# Shaping a helical minibinder against a flax lipid-transfer protein

The site on this non-specific lipid-transfer protein from Linum posed a mixed chemical problem. Its helices presented nonpolar side chains right beside amides and positively charged groups, so a binder had to cover a greasy surface without stranding the polar atoms around it.

Target sequence: MISQSATRSDAAVVGCNDVRSKAGPCLSYAEGKGDQNTVPPACCDGMRNISAEAKTVEDKKGVCNCLRQVFQMFKKGLVDSWLQQIPGRCGVDVPFKLSIDADCDRFDIETPLV

Starting minibinder, 71 residues: MTIKERIVARKLRRLQRIYRRLRRRGRPTDRSVEIFISELFELNRIAREELGNDELEDEIQALYMEIISEQ

Here is the predicted structure of the unmutated complex.
Amino acid sequence: MISQSATRSDAAVVGCNDVRSKAGPCLSYAEGKGDQNTVPPACCDGMRNISAEAKTVEDKKGVCNCLRQVFQMFKKGLVDSWLQQIPGRCGVDVPFKLSIDADCDRFDIETPLV
Amino acid sequence: MTIKERIVARKLRRLQRIYRRLRRRGRPTDRSVEIFISELFELNRIAREELGNDELEDEIQALYMEIISEQ
Repeated sequence: MISQSATRSDAAVVGCNDVRSKAGPCLSYAEGKGDQNTVPPACCDGMRNISAEAKTVEDKKGVCNCLRQVFQMFKKGLVDSWLQQIPGRCGVDVPFKLSIDADCDRFDIETPLV
Repeated sequence: MTIKERIVARKLRRLQRIYRRLRRRGRPTDRSVEIFISELFELNRIAREELGNDELEDEIQALYMEIISEQ
């Protein structure tokens, strides 16, 4: 039986501060005050960077939890339908629902279709 | 302003002073920032759910935005 020694970065933990900073520009859009069709480039770039950094299921759950806490904090001022549309409008594959009510324990990101 | 609202406001001002002192000394560590944000999440929950105080909630969220904009 061969023991699998972990490499020095094979279980990279995505930092919540980094995730929150990169998602920050999305908050202004999700307030529902501007043009719904125009997601700020900084928001889309942030979401792309987060998606690229979150490689493992654990990373993706961590990202989801970090963002859910932020969205819950700001939920009085956020329009959830605008928030949910960000991945599609940016063309970014986000493996969980970008939403105030995201369930970070019940998404399947390994086999999204049967 | 109620006594409980004054307690939350005082905790918020303390967090703000400590954060700004640490920033003046150099960039706070990621662990320190996580602690500040965790405290802000709890104060925000209290301000919204227990107090229904929109102004306190806005002030808490303003400090959150200050912190994350400097990361």

All structures and binding effects described here came from computation, and none was measured.

The binder's second and third helices faced a hydrophobic patch made of target Leu27, Val70, Met73 and Phe74, bordered by Asn17, Arg20, Gln69, Lys75 and Lys76. Each variant was made from the best design so far and compared with it.

## 1. M65G

M65G made predicted binding much weaker. Binder Met65, on helix 3, had rested against target Leu27 and Phe74, and without it the binder could not be placed reliably. Glycine offers no side chain to cover that surface and also tends to loosen helices, so either effect could have contributed.

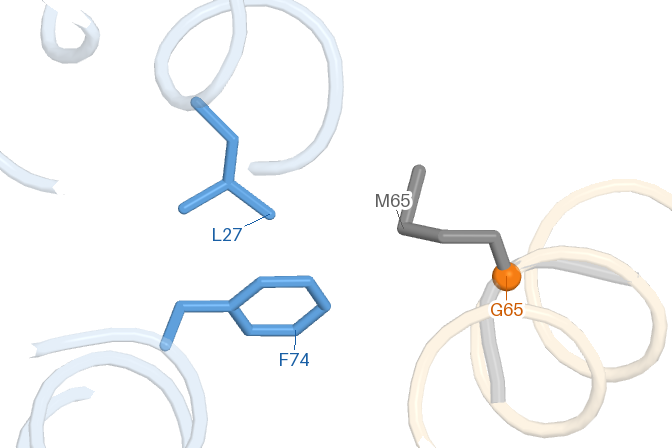
M65G beside target Leu27 and Phe74, with the variant laid onto the earlier pose, the old side chain gray, the new one orange and target residues blue. Here and below, any dashes link polar atoms that lie close in one sampled model; the text follows the consensus of the predictions, so the two can differ.

## 2. N44F

With N44F, predicted binding fell sharply. Binder Asn44, on helix 2, had both touched target Met73 and hydrogen-bonded to its backbone. Phenylalanine kept the touch but could not supply the bond, and the salt bridge from binder Glu34 to target Arg20 was among the contacts lost elsewhere. The larger ring may have shifted the helix.

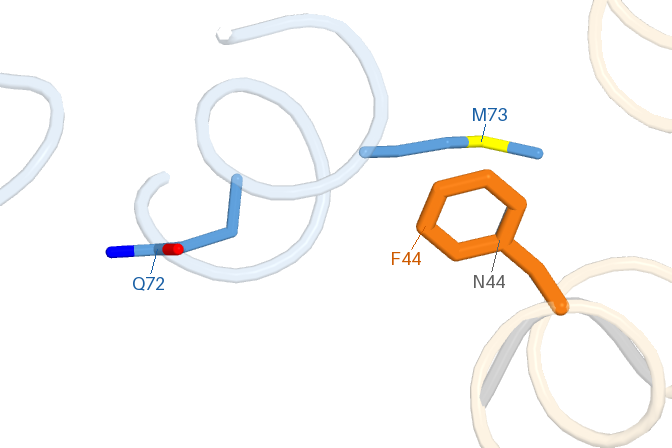
N44F near target Gln72 and Met73, with the old binder laid onto the new pose.

## 3. D30S, F41R, R48Q, I60W

Combining D30S, F41R, R48Q and I60W gave far weaker predicted binding and no trustworthy complex. Binder Phe41, on helix 2, had lain against target Arg20, Gln69, Val70 and Met73. Arginine there would bring positive charge to a partly nonpolar site already bordered by an arginine. That was a plausible cause, though it could not be separated from the other mutations.

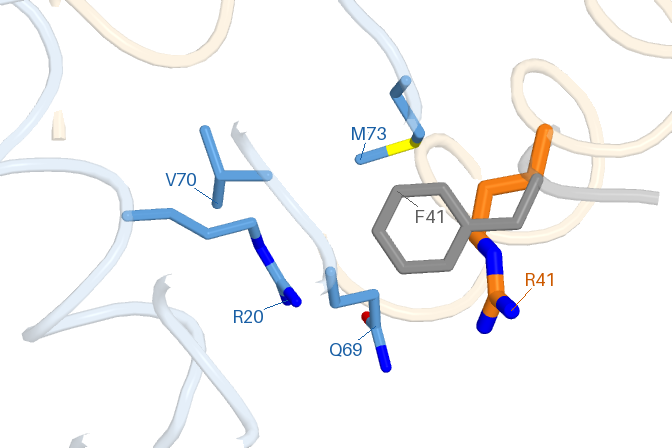
F41R with target Arg20, Gln69, Val70 and Met73.

## 4. E34N, I37M, R48Y, Y64F

Predicted binding was essentially unchanged by E34N, I37M, R48Y and Y64F, and they were not kept. Binder Asn34 traded the salt bridge with target Arg20 for a hydrogen bond to Asn17. Binder Tyr48 lay along target Lys75 and Lys76, giving up the bond to the Gln72 backbone. The binder's Met37 and Phe64 retained their predecessors' contacts, which suggested that the Tyr64 hydroxyl was dispensable, although gains and losses may have cancelled.

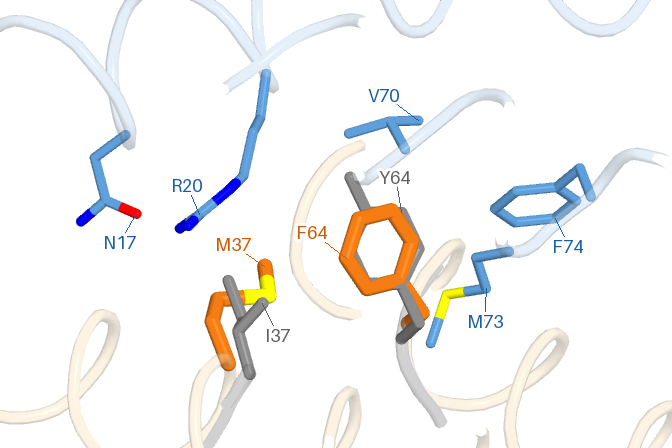
Y64F and I37M with target Asn17, Arg20, Val70, Met73 and Phe74.

## 5. Q61K

Q61K strengthened predicted binding and was carried forward. On helix 3, binder Lys61 stayed against target Met73 and Phe74, as a lysine's hydrocarbon stem can, but lost glutamine's hydrogen bond to the Met73 backbone. Meanwhile binder Arg48 no longer sat close to target Lys75. Relief of that like-charge pairing may have helped, but the contacts at position 61 did not themselves explain the gain.

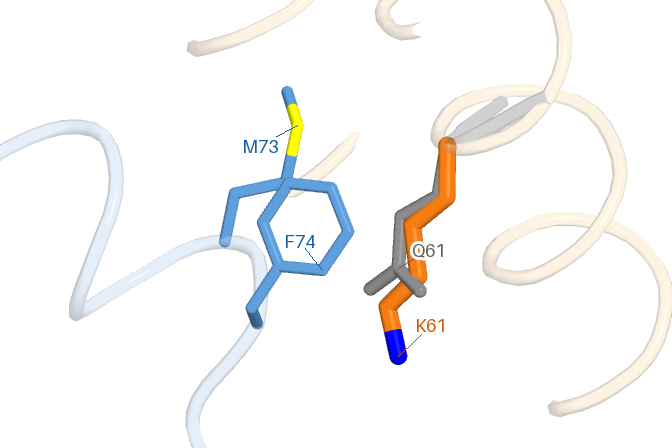
Q61K beside target Met73 and Phe74.

## 6. D30H, I60Y, K61I, I68Q

The variant carrying D30H, I60Y, K61I and I68Q was predicted to bind much more weakly, and its placement was uncertain. Binder Asp30 had made a backbone hydrogen bond to target Asn17, and binder Lys61 had covered target Met73 and Phe74. The two replaced isoleucines had only grazed the target. A short, branched residue at 61 beside a bulky tyrosine may have fitted poorly, but no mutation was isolated.

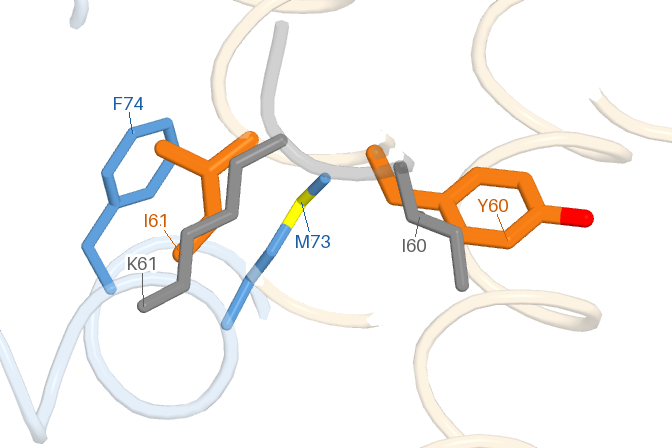
K61I and I60Y near target Met73 and Phe74.

## 7. F41Y, D54S, E57D, I68V

F41Y, D54S, E57D and I68V together greatly weakened predicted binding, leaving no dependable pose. Binder Asp54 and Glu57, on helix 3, had both formed salt bridges with target Lys76; this variant removed one acid and shortened the other. It also added a hydroxyl to the binder's ring at 41, next to target Val70 and Met73. Both poorer charge pairing and a buried polar group were possible costs.

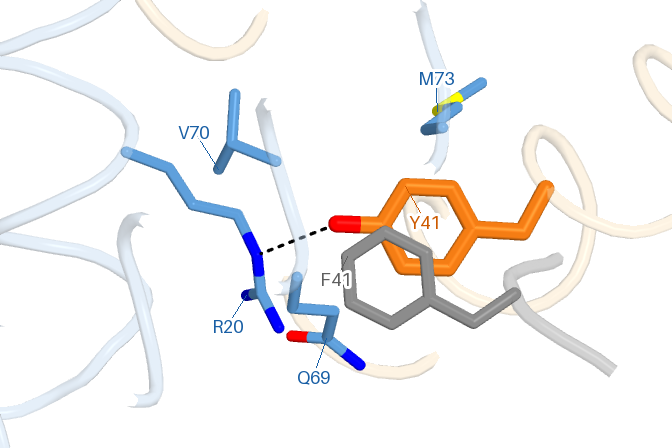
F41Y among target Arg20, Gln69, Val70 and Met73.

## 8. L40F

Predicted binding was far weaker after L40F. Binder Leu40, on helix 2, had only brushed target Met73, yet the variant had no convincing binding position. So marginal a contact did not account for the loss. Perhaps the ring crowded the interface or disturbed the packing of the binder's own helices.

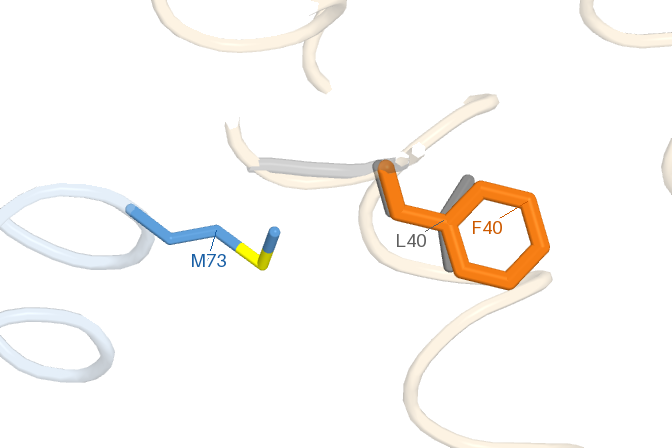
L40F near target Met73, with the variant superposed on the earlier pose.

## 9. S38Q

S38Q gave stronger predicted binding and joined Q61K in the best design so far. Binder Ser38, on helix 2, had made no lasting contact with the target, whereas glutamine hydrogen-bonded to target Gln69. The longer side chain probably let its amide reach a polar partner that serine could not.

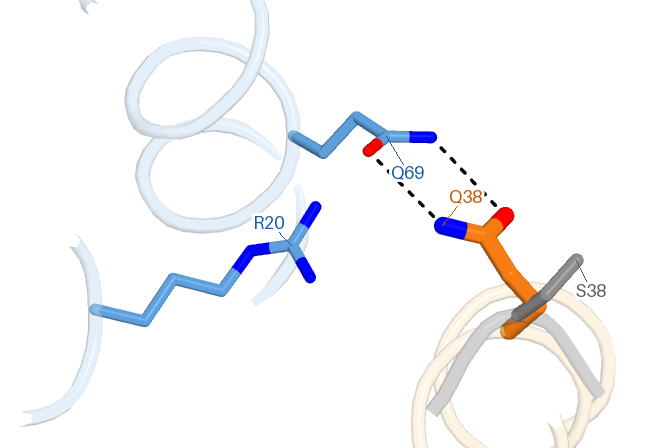
S38Q with target Arg20 and Gln69.

## 10. F41W, E57H, I68Y, Q71N

A large drop in predicted binding followed F41W, E57H, I68Y and Q71N, and the complex could not be modelled with confidence. Tryptophan may have been too big for the space that binder Phe41 filled. However, the variant also replaced the acid at 57 that paired with target Lys76 and shortened the binder's terminal Gln71, which had hydrogen-bonded to target Asn17, so the cause remained open.

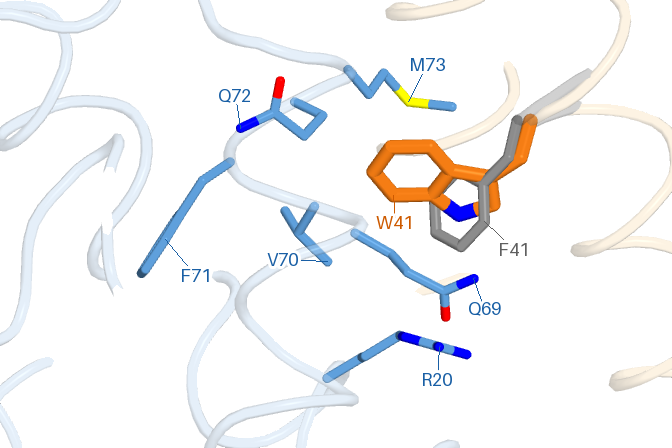
F41W with target Arg20 and Gln69 through Met73, the variant laid onto the earlier pose.

## 11. L15I, I35A, R48Q, Y64F

Predicted binding grew stronger with L15I, I35A, R48Q and Y64F, and all four were kept. Binder positions 15, on helix 1, and 35, on helix 2, had no persistent target contact before or after. Binder Gln48 leaned on target Lys76, where arginine had bonded to the backbone of target Gln72. Binder Phe64 still covered target Val70, Met73 and Phe74, and binder Ile68 gained contact with target Arg20. Removing a positive charge near the target's lysines made chemical sense, but the credit belonged to the set.

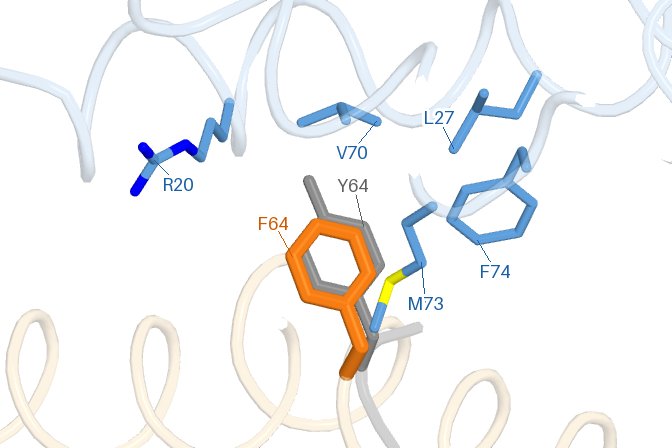
Y64F with target Arg20, Leu27, Val70, Met73 and Phe74.

## 12. Q38S, F41E, N44A, Q48R

Q38S, F41E, N44A and Q48R left predicted binding much weaker. Binder Glu41 hydrogen-bonded to target Gln69 but abandoned the ring's contacts with Arg20, Val70 and Met73. Binder Ala44 could not bond to the target's Met73 backbone, and binder Ser38 and Arg48 found no steady partner. A new polar bond apparently could not repay these combined losses.

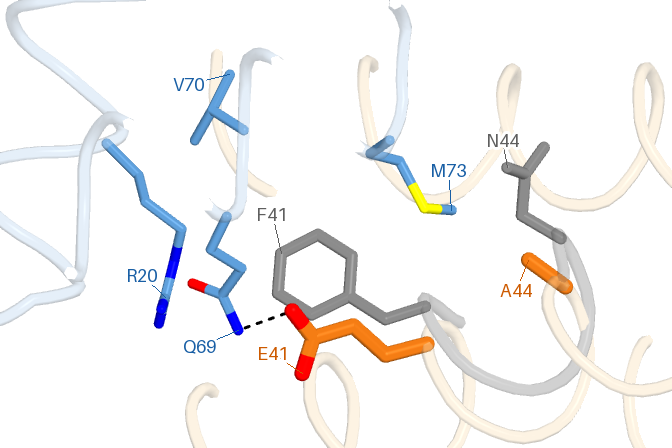
F41E and N44A with target Arg20, Gln69, Val70 and Met73.

## 13. F41L

On its own, F41L weakened predicted binding greatly. Binder Leu41 still met target Gln69 and Met73 but no longer reached Arg20 or Val70. Hydrogen bonds from binder Asp30 to target Asn17 and from binder Gln38 to target Gln69 also disappeared. Hydrophobicity alone thus seemed insufficient. The site probably favored phenylalanine's size and flat shape, a reading consistent with every other variant at this position.

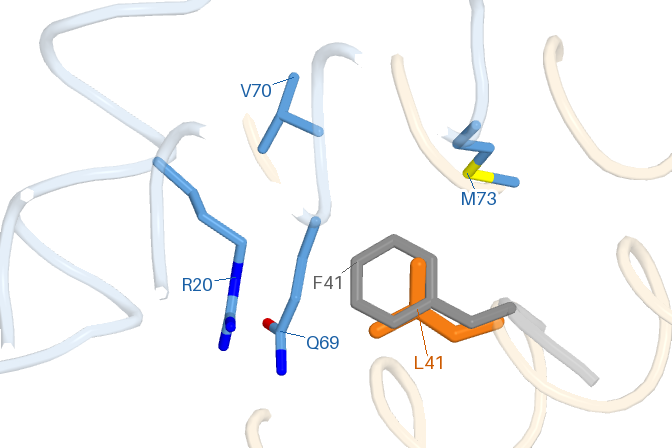
F41L beside target Arg20, Gln69, Val70 and Met73.

## 14. V33L, E34D, I37R, Q38I

Mutating helix 2 with V33L, E34D, I37R and Q38I produced far weaker predicted binding and an unresolved pose. This stretch had faced target Asn17, Arg20 and Gln69. Isoleucine at 38 could not preserve the hydrogen bond to Gln69, while arginine at 37 would put like charge near Arg20 just as the acid pairing with it was shortened. Any of these might have contributed.

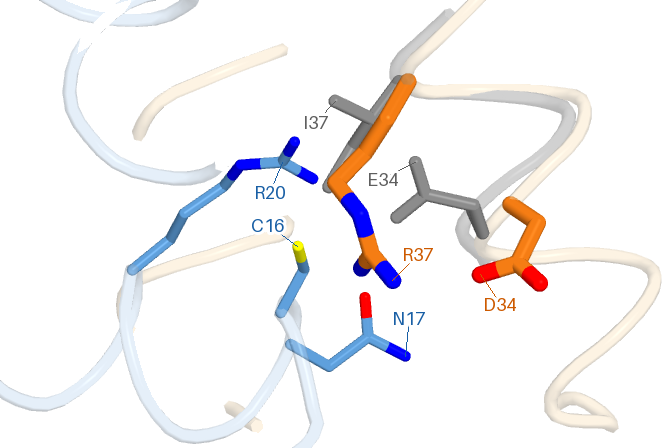
E34D and I37R near target Cys16, Asn17 and Arg20, with the variant laid onto the earlier pose.

## 15. E34D, N44I, E57I, K61Q

With E34D, N44I, E57I and K61Q, binding was predicted to be much weaker. Binder Asp34 kept the salt bridge to target Arg20, but the new isoleucines forfeited the bond to the target's Met73 backbone and the salt bridge to its Lys76. Binder Gln61 regained its own bond to that backbone, yet binder Phe41 slipped away from target Arg20 and Val70. The disturbance seemed to extend beyond the mutated positions.

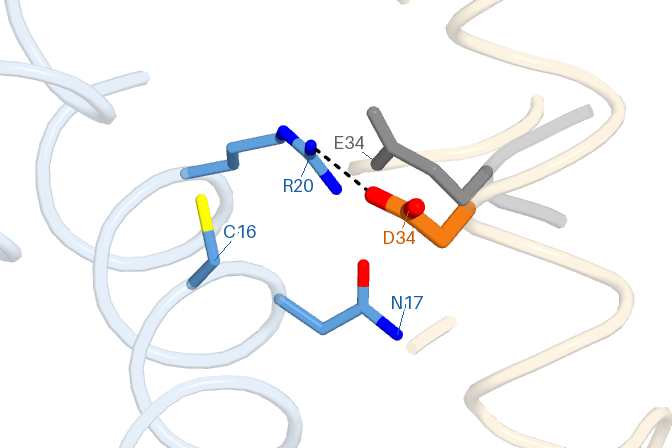
E34D with target Cys16, Asn17 and Arg20.

## 16. V33A

V33A weakened predicted binding. Binder Val33, on helix 2, had sat against target Asn17, and alanine made no stable contact. The backbone hydrogen bond from binder Asp30 to the same asparagine went too, suggesting that valine's bulk helped seat this edge of the interface.

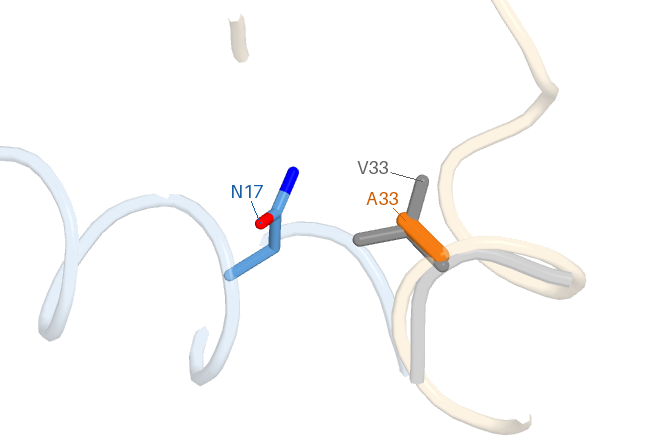
V33A beside target Asn17.

## 17. K61R

K61R left predicted binding about the same, so lysine stayed. Binder Arg61 lay across target Met73 and Phe74 and restored the hydrogen bond to the Met73 backbone, while binder Phe64 gained contact with target Arg20. Since these additions brought no clear benefit, a long, positively charged side chain may have mattered more here than the bond.

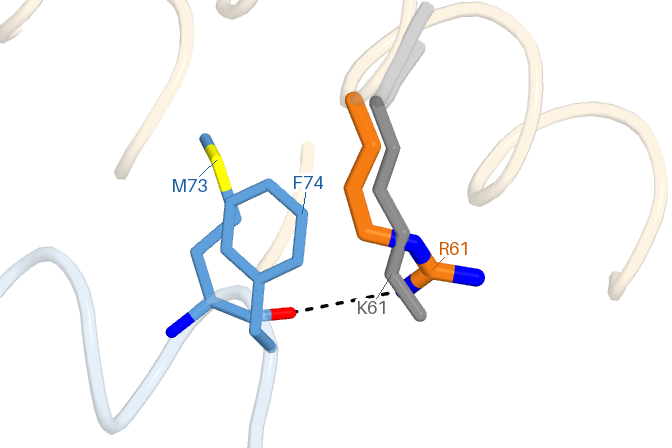
K61R with target Met73 and Phe74.

## 18. E34D, D54F, I60F, M65L

The mutations E34D, D54F, I60F and M65L made predicted binding far weaker. Binder Asp34 again held target Arg20, and binder Phe60 settled against target Met73. But binder Phe54 lost the salt bridge to target Lys76, and binder Leu65 only skimmed target Leu27 and lost Phe74. Contacts made by binder Asp30, Gln38 and Phe41 also suffered, so the loss could not be pinned on one mutation.

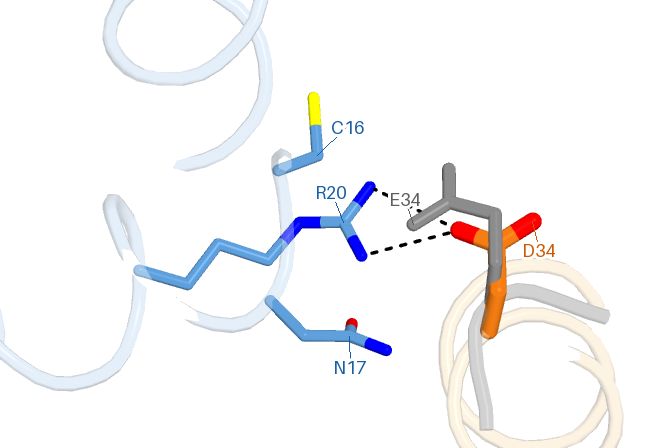
E34D near target Cys16, Asn17 and Arg20.

## The resulting design and what the target favored

The best design overall was variant 11, which carried L15I, I35A, S38Q, R48Q, Q61K and Y64F. Its predicted binding was far stronger than that of the starting design, and its interface was modelled with confidence.

Final sequence: MTIKERIVARKLRRIQRIYRRLRRRGRPTDRSVEAFIQELFELNRIAQEELGNDELEDEIKALFMEIISEQ

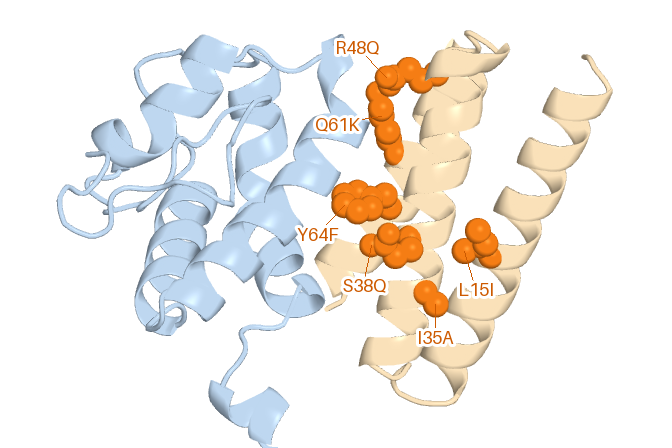
The final complex, with the target pale blue, the binder pale orange and side chains that differ from the start as orange spheres.

The predictions favored a closely fitted hydrophobic center. Binder Phe41 spanned target Arg20, Gln69, Val70 and Met73, binder Met65 reached target Leu27 and Phe74, and an aromatic ring at binder position 64 covered target Val70, Met73 and Phe74. Lysine or arginine suited binder position 61.

Around that center, they favored polar groups of suitable reach: asparagine at binder position 44 for the target's Met73 backbone and glutamine at 38 for its Gln69, with valine at 33 supporting the contact with its Asn17. Acids at binder positions 54 and 57 paired with target Lys76, with neutral glutamine at 48 alongside, and an acid at 34 paired with target Arg20, although none of these positions was tested alone.

The changes to avoid, by these predictions, were replacing binder Phe41, stripping back the side chains at 33 or 65, and putting phenylalanine at 40 or 44. Every combination that removed an acid facing target Lys76 was also predicted to bind much more weakly.